A loop phenylalanine, accompanied by tryptophans, tyrosines and the edge of a β-strand, distinguishes this site on the PPOX class F420-dependent oxidoreductase of Saccharopolyspora rosea. All structures and binding effects described here are computed, not measured.

Target sequence: MTARLSDRVAALLDSRVFATVATLQPGGAPHLSVVWIGRERCEVVFVVQRGSRKERNLRRDDRAAVLVYPAENPYSYVAVRGRCRLGSERAREIMDGLSLKYTGLRHAEFWPDAPDAHELVVVRLLPRHVHEIGLPPAG

Starting minibinder, 64 residues: SKYKYFVVIVDKKTKEQIIKDVPKEDIKEVLKEYGVEGFSVSDLGALTIVESPDNIIQVLQIEF

Predicted starting complex, target first:
Amino acid sequence: MTARLSDRVAALLDSRVFATVATLQPGGAPHLSVVWIGRERCEVVFVVQRGSRKERNLRRDDRAAVLVYPAENPYSYVAVRGRCRLGSERAREIMDGLSLKYTGLRHAEFWPDAPDAHELVVVRLLPRHVHEIGLPPAG
Amino acid sequence: SKYKYFVVIVDKKTKEQIIKDVPKEDIKEVLKEYGVEGFSVSDLGALTIVESPDNIIQVLQIEF
């Protein structure tokens, strides 16, 4: 049921790309926001604050889409659609990994006034569809 | 604030990328360093793409 992530899609998700996340609001309208993105095995991973629009949307309707593209080539992209699982397991570890990836600092060093770690929710998107446009062959 | 802002600057020739975390109030001055004048932060969305002669620049509002 989970779609595979090709090596080049996995490599893009592992790089310092910024991801646009679409979630569904009550009534079905899309909500878009930009997040730090990561990957564990075949799952796309990001962290949200408890009570955020994204978290509230995903608890009601677990469908999401993620769009990423390389900053140096904005004419190519990957879109991943799937269903999400939400949880707090390893939330600090995962957030620190993302913070190190994007900033070189652990999260508390990057954002000393950030919300308490107990307010972090890990979102794991299980891919159902992966759409690549314009990516060069893996290398 | 629940947002952090990042400015991603890509050199058009070399494809080299610079990523800066930037307080919202400093974004205008950062963009000026790369030849972008008159940038306004009052209507920022999740992603703004700005082009200068030498760079492609993304201004990103990261939401947690």

Target residues are labelled as such; all others belong to the binder. Initially, F6, V8, I19, L60 and I62 surround that phenylalanine, target F18. E63 pairs its backbone with target V34 and forms a salt bridge with target K54. Each candidate is made from the incumbent, the best design so far.

The binder with S1->Q + Y3->V + K4->Q is predicted to be a much weaker hit than the starting design. K4, on strand 1, originally lies against target F110 and W111, while S1 and Y3 graze that tryptophan. The candidate has no reliable placement. Losing lysine's contact with the rings may matter, but no swap is tested alone.

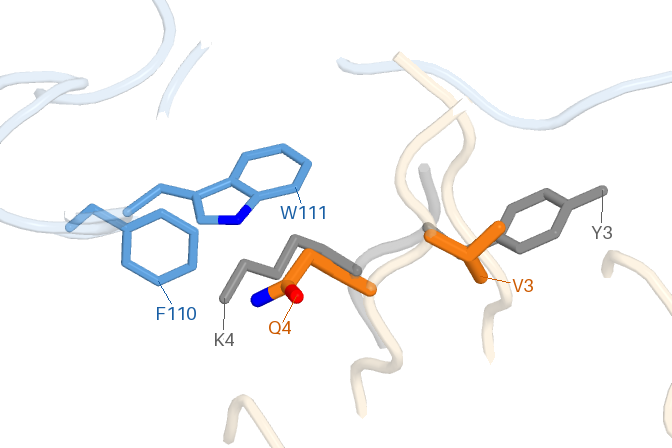
K4->Q and Y3->V beside target F110 and W111, with old side chains gray, new ones orange and target residues blue. These views use one predicted model apiece and draw its polar contacts as dashes; the text follows the consensus of the predictions, so the two can differ.

The binder is altered by I62->V, and its predicted grip tightens. On strand 4, valine keeps isoleucine's contacts with target F18 and V34 and adds target V35, although Q58 loses its hydrogen bond to target Y69. The smaller branched side chain probably sits more comfortably against the target strand. This candidate becomes the incumbent.

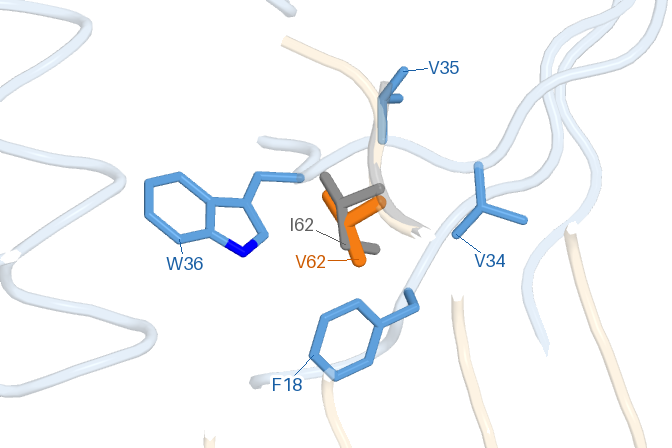
I62->V among target F18, V34, V35 and W36.

If the binder undergoes K2->F + E51->F, its complex is expected to form more readily. K2 rests on target Q49, whereas F2 also reaches target W111 and P115. On strand 3, E51 has no lasting partner, but F51 meets target P74 and Y75. Elsewhere, I49 and Q58 engage target Y69. Each new ring finds a proline and an aromatic residue, plausibly burying nonpolar surface, though their contributions cannot be separated. Both swaps are kept.

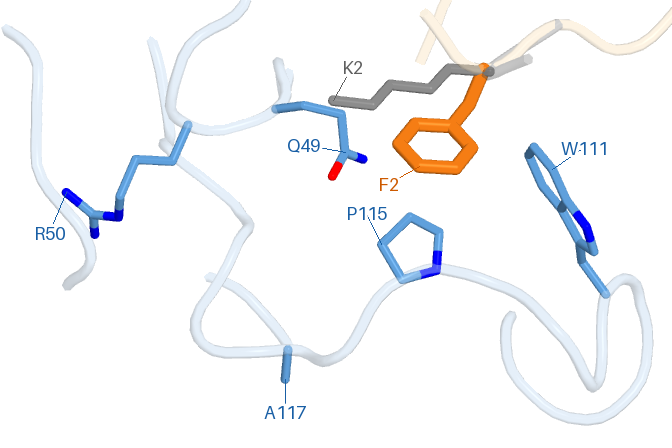
K2->F near target Q49, W111 and P115.

Per the model, F2->K + Q17->I + V62->I probably lowers affinity. I17 gains contact with target A71 and E72, but K2 only skims the patch that F2 covers, and I62 gives up target V35. The two reversions likely outweigh anything I17 offers.

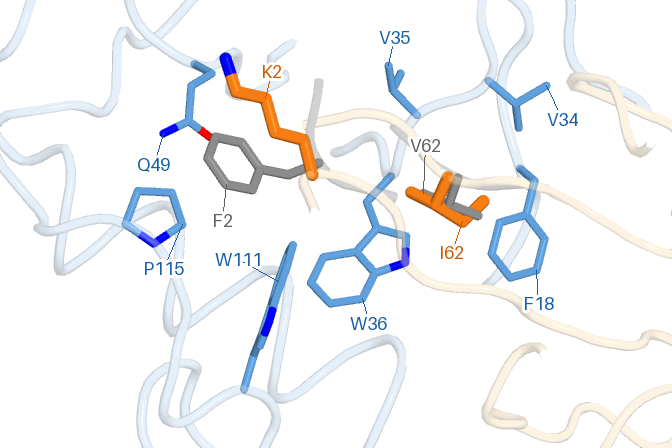
V62->I and F2->K with target F18, V34, V35, Q49 and W111.

Versus the incumbent, F2->V + I56->A + V62->N is predicted to bind far worse, and no dependable complex emerges. The swaps remove the ring beside target W111, shorten the side chain on target P74, and put a polar amide where valine meets target F18 and V34. Any of these could be costly.

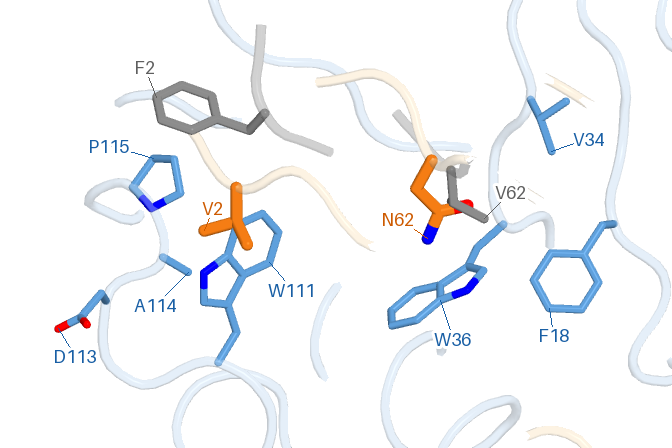
V62->N and F2->V, superimposed on the incumbent's pose, near target F18, V34, W111 and P115.

The binder with I19->K + A46->I + E63->S is modelled as a hit comparable to the incumbent. K19 trades packing on target R16 and F18 for a hydrogen bond to the arginine's backbone. I46 spreads over target L32, S33 and V34, where alanine hardly reaches. S63 retains the backbone pairing but replaces the salt bridge to target K54 with a hydrogen bond. Gains and losses may cancel, and the incumbent stays.

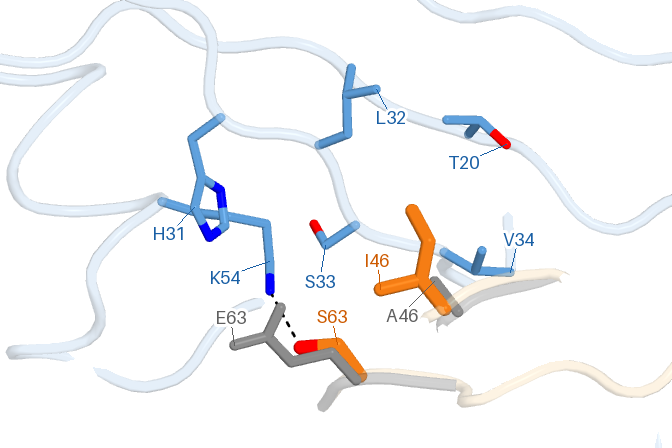
E63->S and A46->I beside target L32, S33, V34 and K54.

The swap F64->Y loosens the predicted grip. In the incumbent, this terminal ring touches target W36, H107 and W111. Tyrosine hydrogen-bonds to target H107 and acquires neighbours including target V48, Q49 and M95, but leaves target W36. The hydroxyl seems to draw the ring into a less favorable position despite the added contacts.

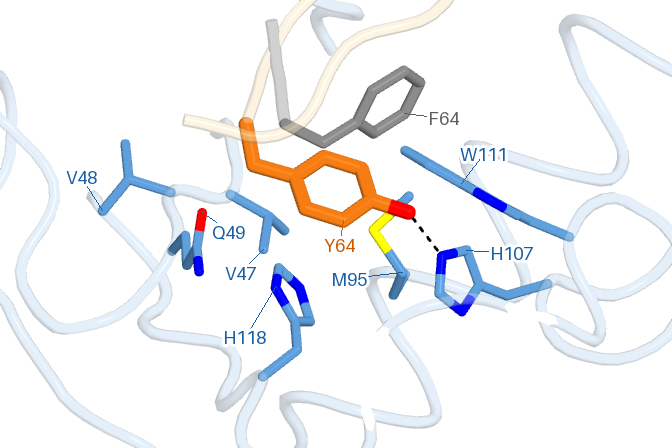
F64->Y among target V48, Q49, M95, H107 and W111.

With F6->L + I19->S + Q61->A, the complex is expected to form far less readily. F6 ordinarily spans target F18, W36, T103 and F110, I19 covers target R16 and F18, and Q61 is peripheral. The candidate cannot be placed with confidence, perhaps because two swaps thin the nonpolar cover over target F18.

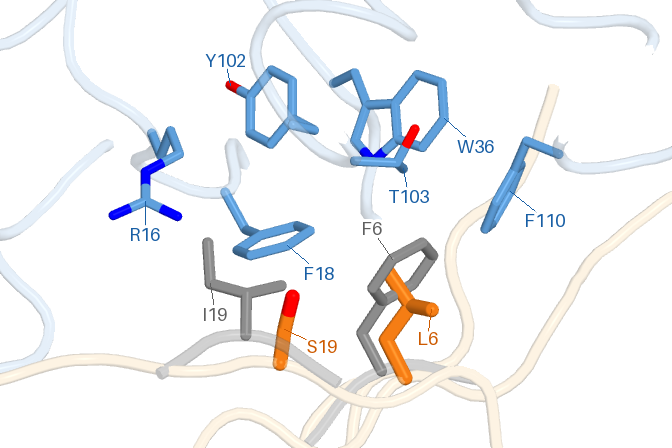
F6->L and I19->S with target R16, F18, W36, T103 and F110.

According to the model, D21->H + E37->D + T48->A probably boosts affinity. H21, on strand 2, touches target F110 as aspartate does, and an imidazole may suit that aromatic face better than a carboxylate. Positions 37 and 48 make no persistent target contact before or after. Elsewhere, I49 gains target P74 and F64 gains target M95. The credit cannot be assigned, and all three swaps enter the incumbent.

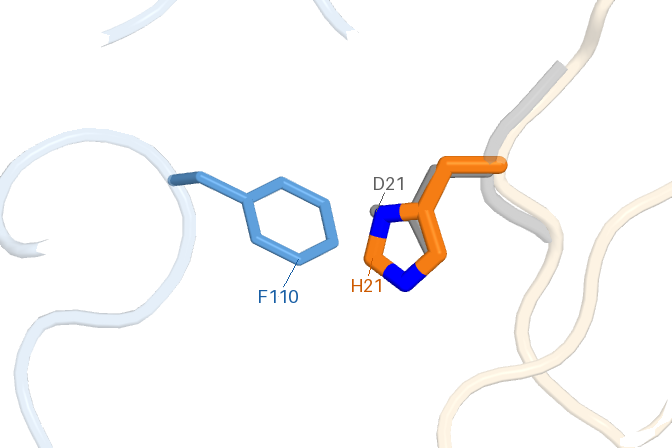
D21->H beside target F110.

Against this incumbent, F2->L + F51->K is computed to bind far worse. L2 retains the partners of F2, but K51 abandons target P74 and Y75. Meanwhile, I56 loses target P74 and Q58 loses target Y69. The contacts point toward position 51, without clearing the leucine.

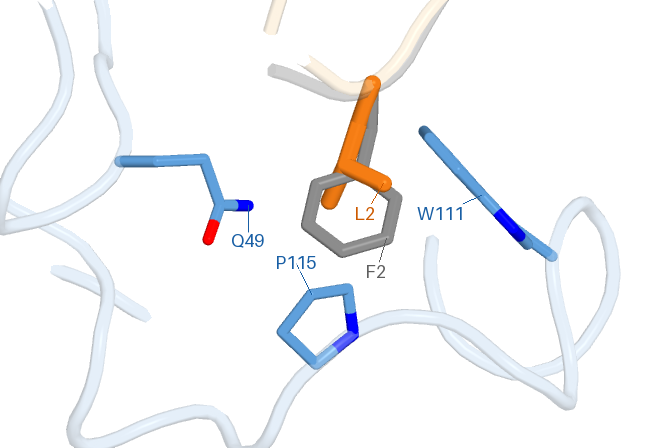
F2->L against target Q49, W111 and P115.

The binder with L47->W is a weaker predicted hit. Leucine brushes target T20, V34 and Y69, and the larger indole merely brushes the latter two. I49 also loses target Y69, so the extra bulk may disturb a neighbour while burying little itself.

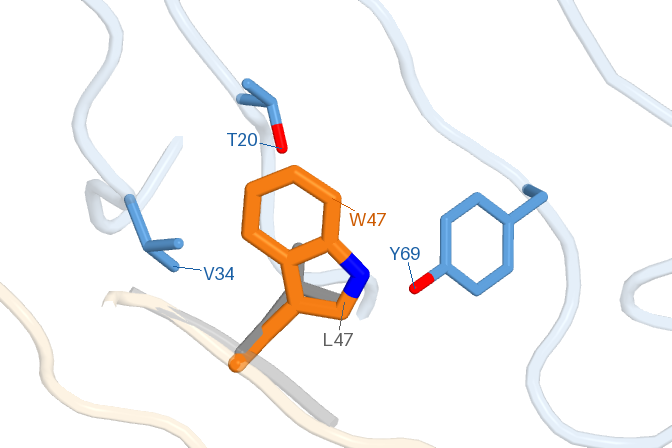
L47->W near target T20, V34 and Y69.

The binder is altered by I19->F + E63->M, and its modelled grip slackens. F19 touches target R16 and F18 just as isoleucine does. M63 preserves the backbone pairing with target V34 but cannot form the salt bridge to target K54. Leaving that lysine without its polar partner is a plausible cost, though the bulkier F19 may contribute.

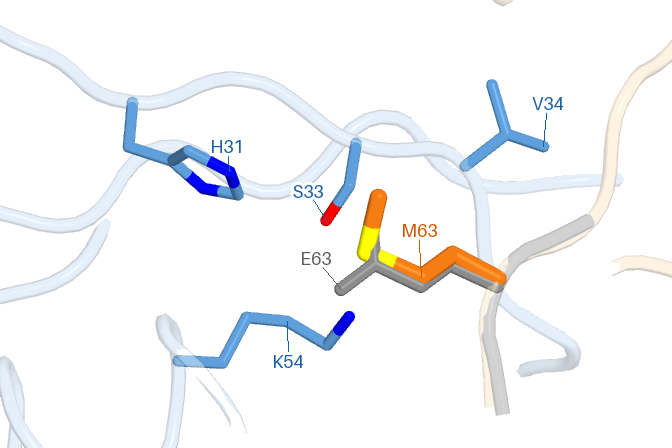
E63->M beside target H31, S33, V34 and K54.

If the binder undergoes I19->L + I49->E + L60->M, its complex is predicted to form much less readily. L19 and M60 both stay on target F18, with L19 exchanging target R16 for target Y102. E49 hydrogen-bonds to target Y69 instead of packing against target Y69 and P74, and F51, I56 and Q58 each lose a contact with that loop. A charge in this nonpolar cluster may unsettle it.

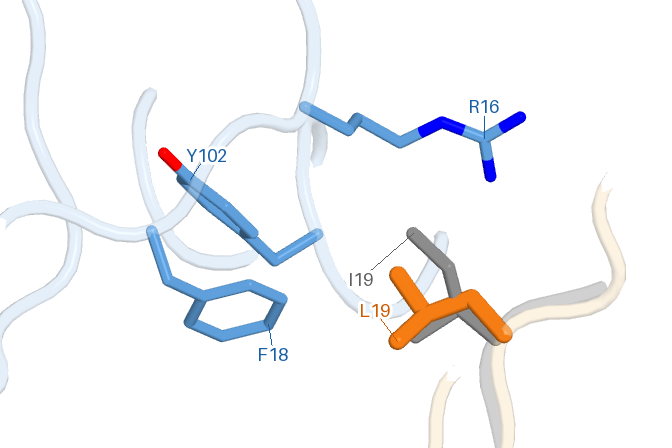
I19->L with target R16, F18 and Y102.

Per the model, I19->L + I56->M probably lowers affinity sharply. The original isoleucines rest on target R16 and F18 and on target P74, respectively; the candidate finds no convincing pose. Both replacements remain hydrophobic, which suggests that shape or strand preference matters.

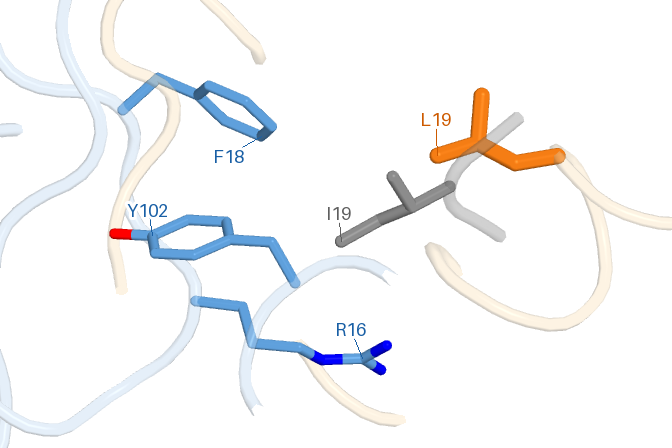
I19->L, superimposed on the incumbent's pose, near target R16, F18 and Y102.

Versus the incumbent, K4->V + V62->L + F64->Q is expected to bind much worse. V4 loses target F110, while L62 adds target W36. Q64 hydrogen-bonds to target H107 but surrenders the ring's contacts with target W36 and M95. Poorer coverage of this hydrophobic region is one likely cause, and crowding at position 62 is another possibility.

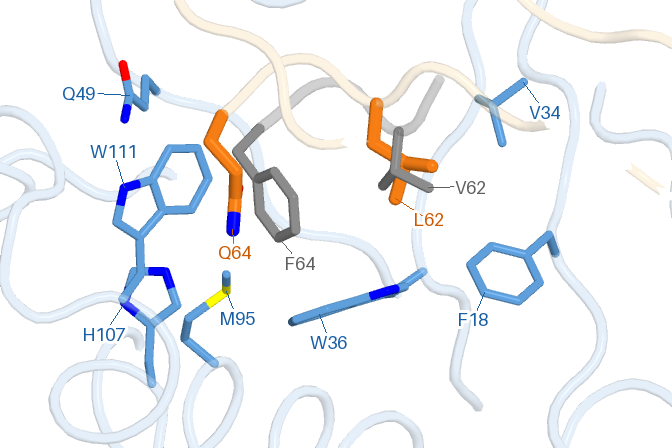
F64->Q and V62->L among target F18, V34, W36, M95, H107 and W111.

The binder with F6->I + A46->I + F64->V is a far weaker hit in the prediction. I6 retains only target F18. V64 keeps target W36 and W111 and adds target F110, but loses target M95. I46 again covers target L32, S33 and V34, apparently without compensating for the two missing rings.

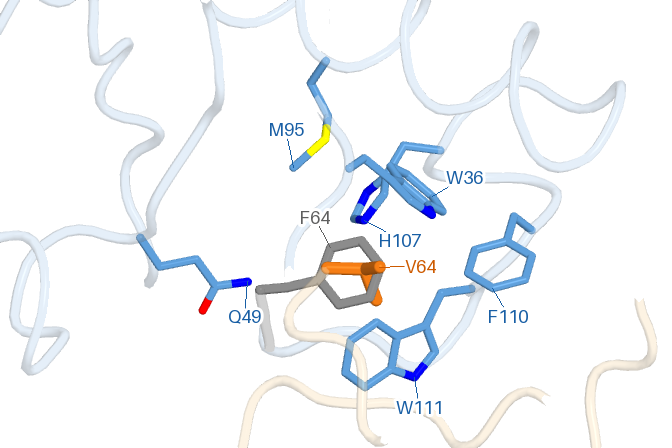
F64->V near target W36, M95, H107, F110 and W111.

The swap I56->M greatly loosens the computed grip. Methionine still touches target P74, but I49 loses target Y69 and P74, and F51 loses target Y75. The β-branched isoleucine probably braces its neighbours in a way that flexible methionine cannot. This swap alone could account for the earlier result with I19->L + I56->M.

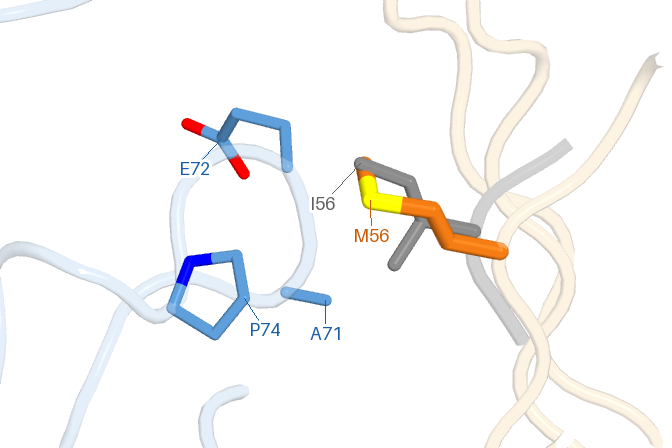
I56->M beside target A71, E72 and P74.

With V10->S + L47->Y + Q61->S, the complex is expected to form far less readily. S10 keeps target E72 but loses target A71, and position 61 remains marginal. Y47 packs against and hydrogen-bonds to target Y69, while Q58 loses both of those interactions. The tyrosine thus appears to displace an existing partner, although the swaps' separate effects are unknown.

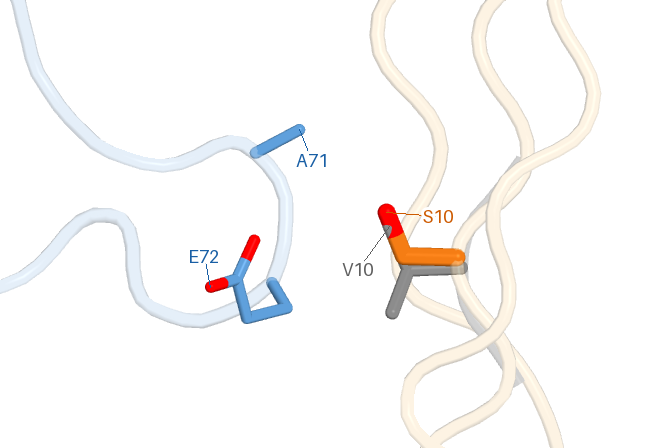
V10->S next to target A71 and E72.

In the model, F6->Y probably lowers affinity by a wide margin. Phenylalanine contacts target F18, W36, T103 and F110, whereas tyrosine keeps only the first. Since the sole difference is a hydroxyl, the pocket seems to lack either the room or a polar partner for it.

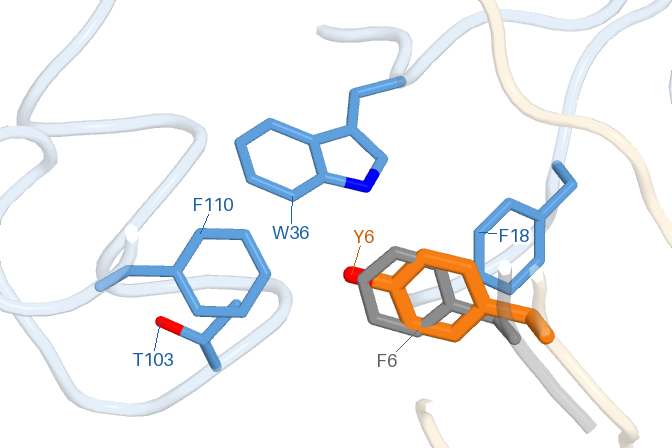
F6->Y among target F18, W36, T103 and F110.

The best design carries K2->F + D21->H + E37->D + T48->A + E51->F + I62->V. Its interface is confidently modelled, and it is predicted to bind far better than the starting binder.

Final sequence: SFYKYFVVIVDKKTKEQIIKHVPKEDIKEVLKEYGVDGFSVSDLGALAIVFSPDNIIQVLQVEF

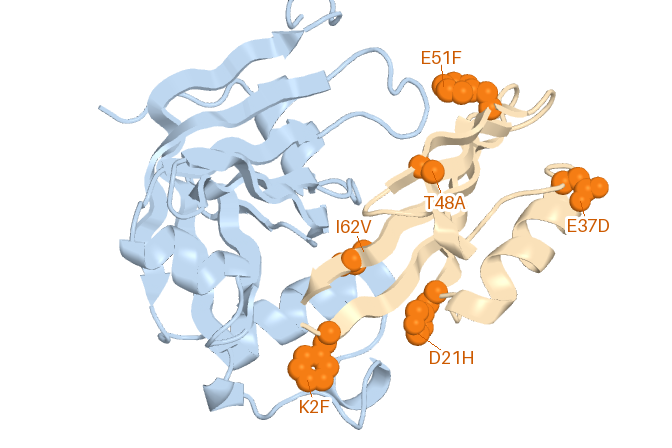
The final complex, with the target pale blue, the binder pale orange and side chains that differ from the start as orange spheres.

The predictions favor a closely fitted nonpolar cover over target F18, supplied by F6, V8, I19, L60 and V62. Single swaps favor valine over isoleucine at position 62, and phenylalanine over tyrosine at positions 6 and 64, both beside target W36. Position 63 pairs its backbone with target V34 and appears to suit a polar side chain that reaches target K54.

On one flank, the target loop bearing Y69, P74 and Y75 is best served by hydrophobic I49 and F51, branched I56 and a hydrogen bond from Q58. On the other, F2, K4 and H21 cover target F110, W111 and P115, though the evidence for them comes from combined swaps. The predictions argue against hydroxyls on the rings at positions 6 and 64, methionine at 56, a bulky ring at 47 and, less directly, charges at 49 and 51. They give little reason to trade established packing for a new hydrogen bond.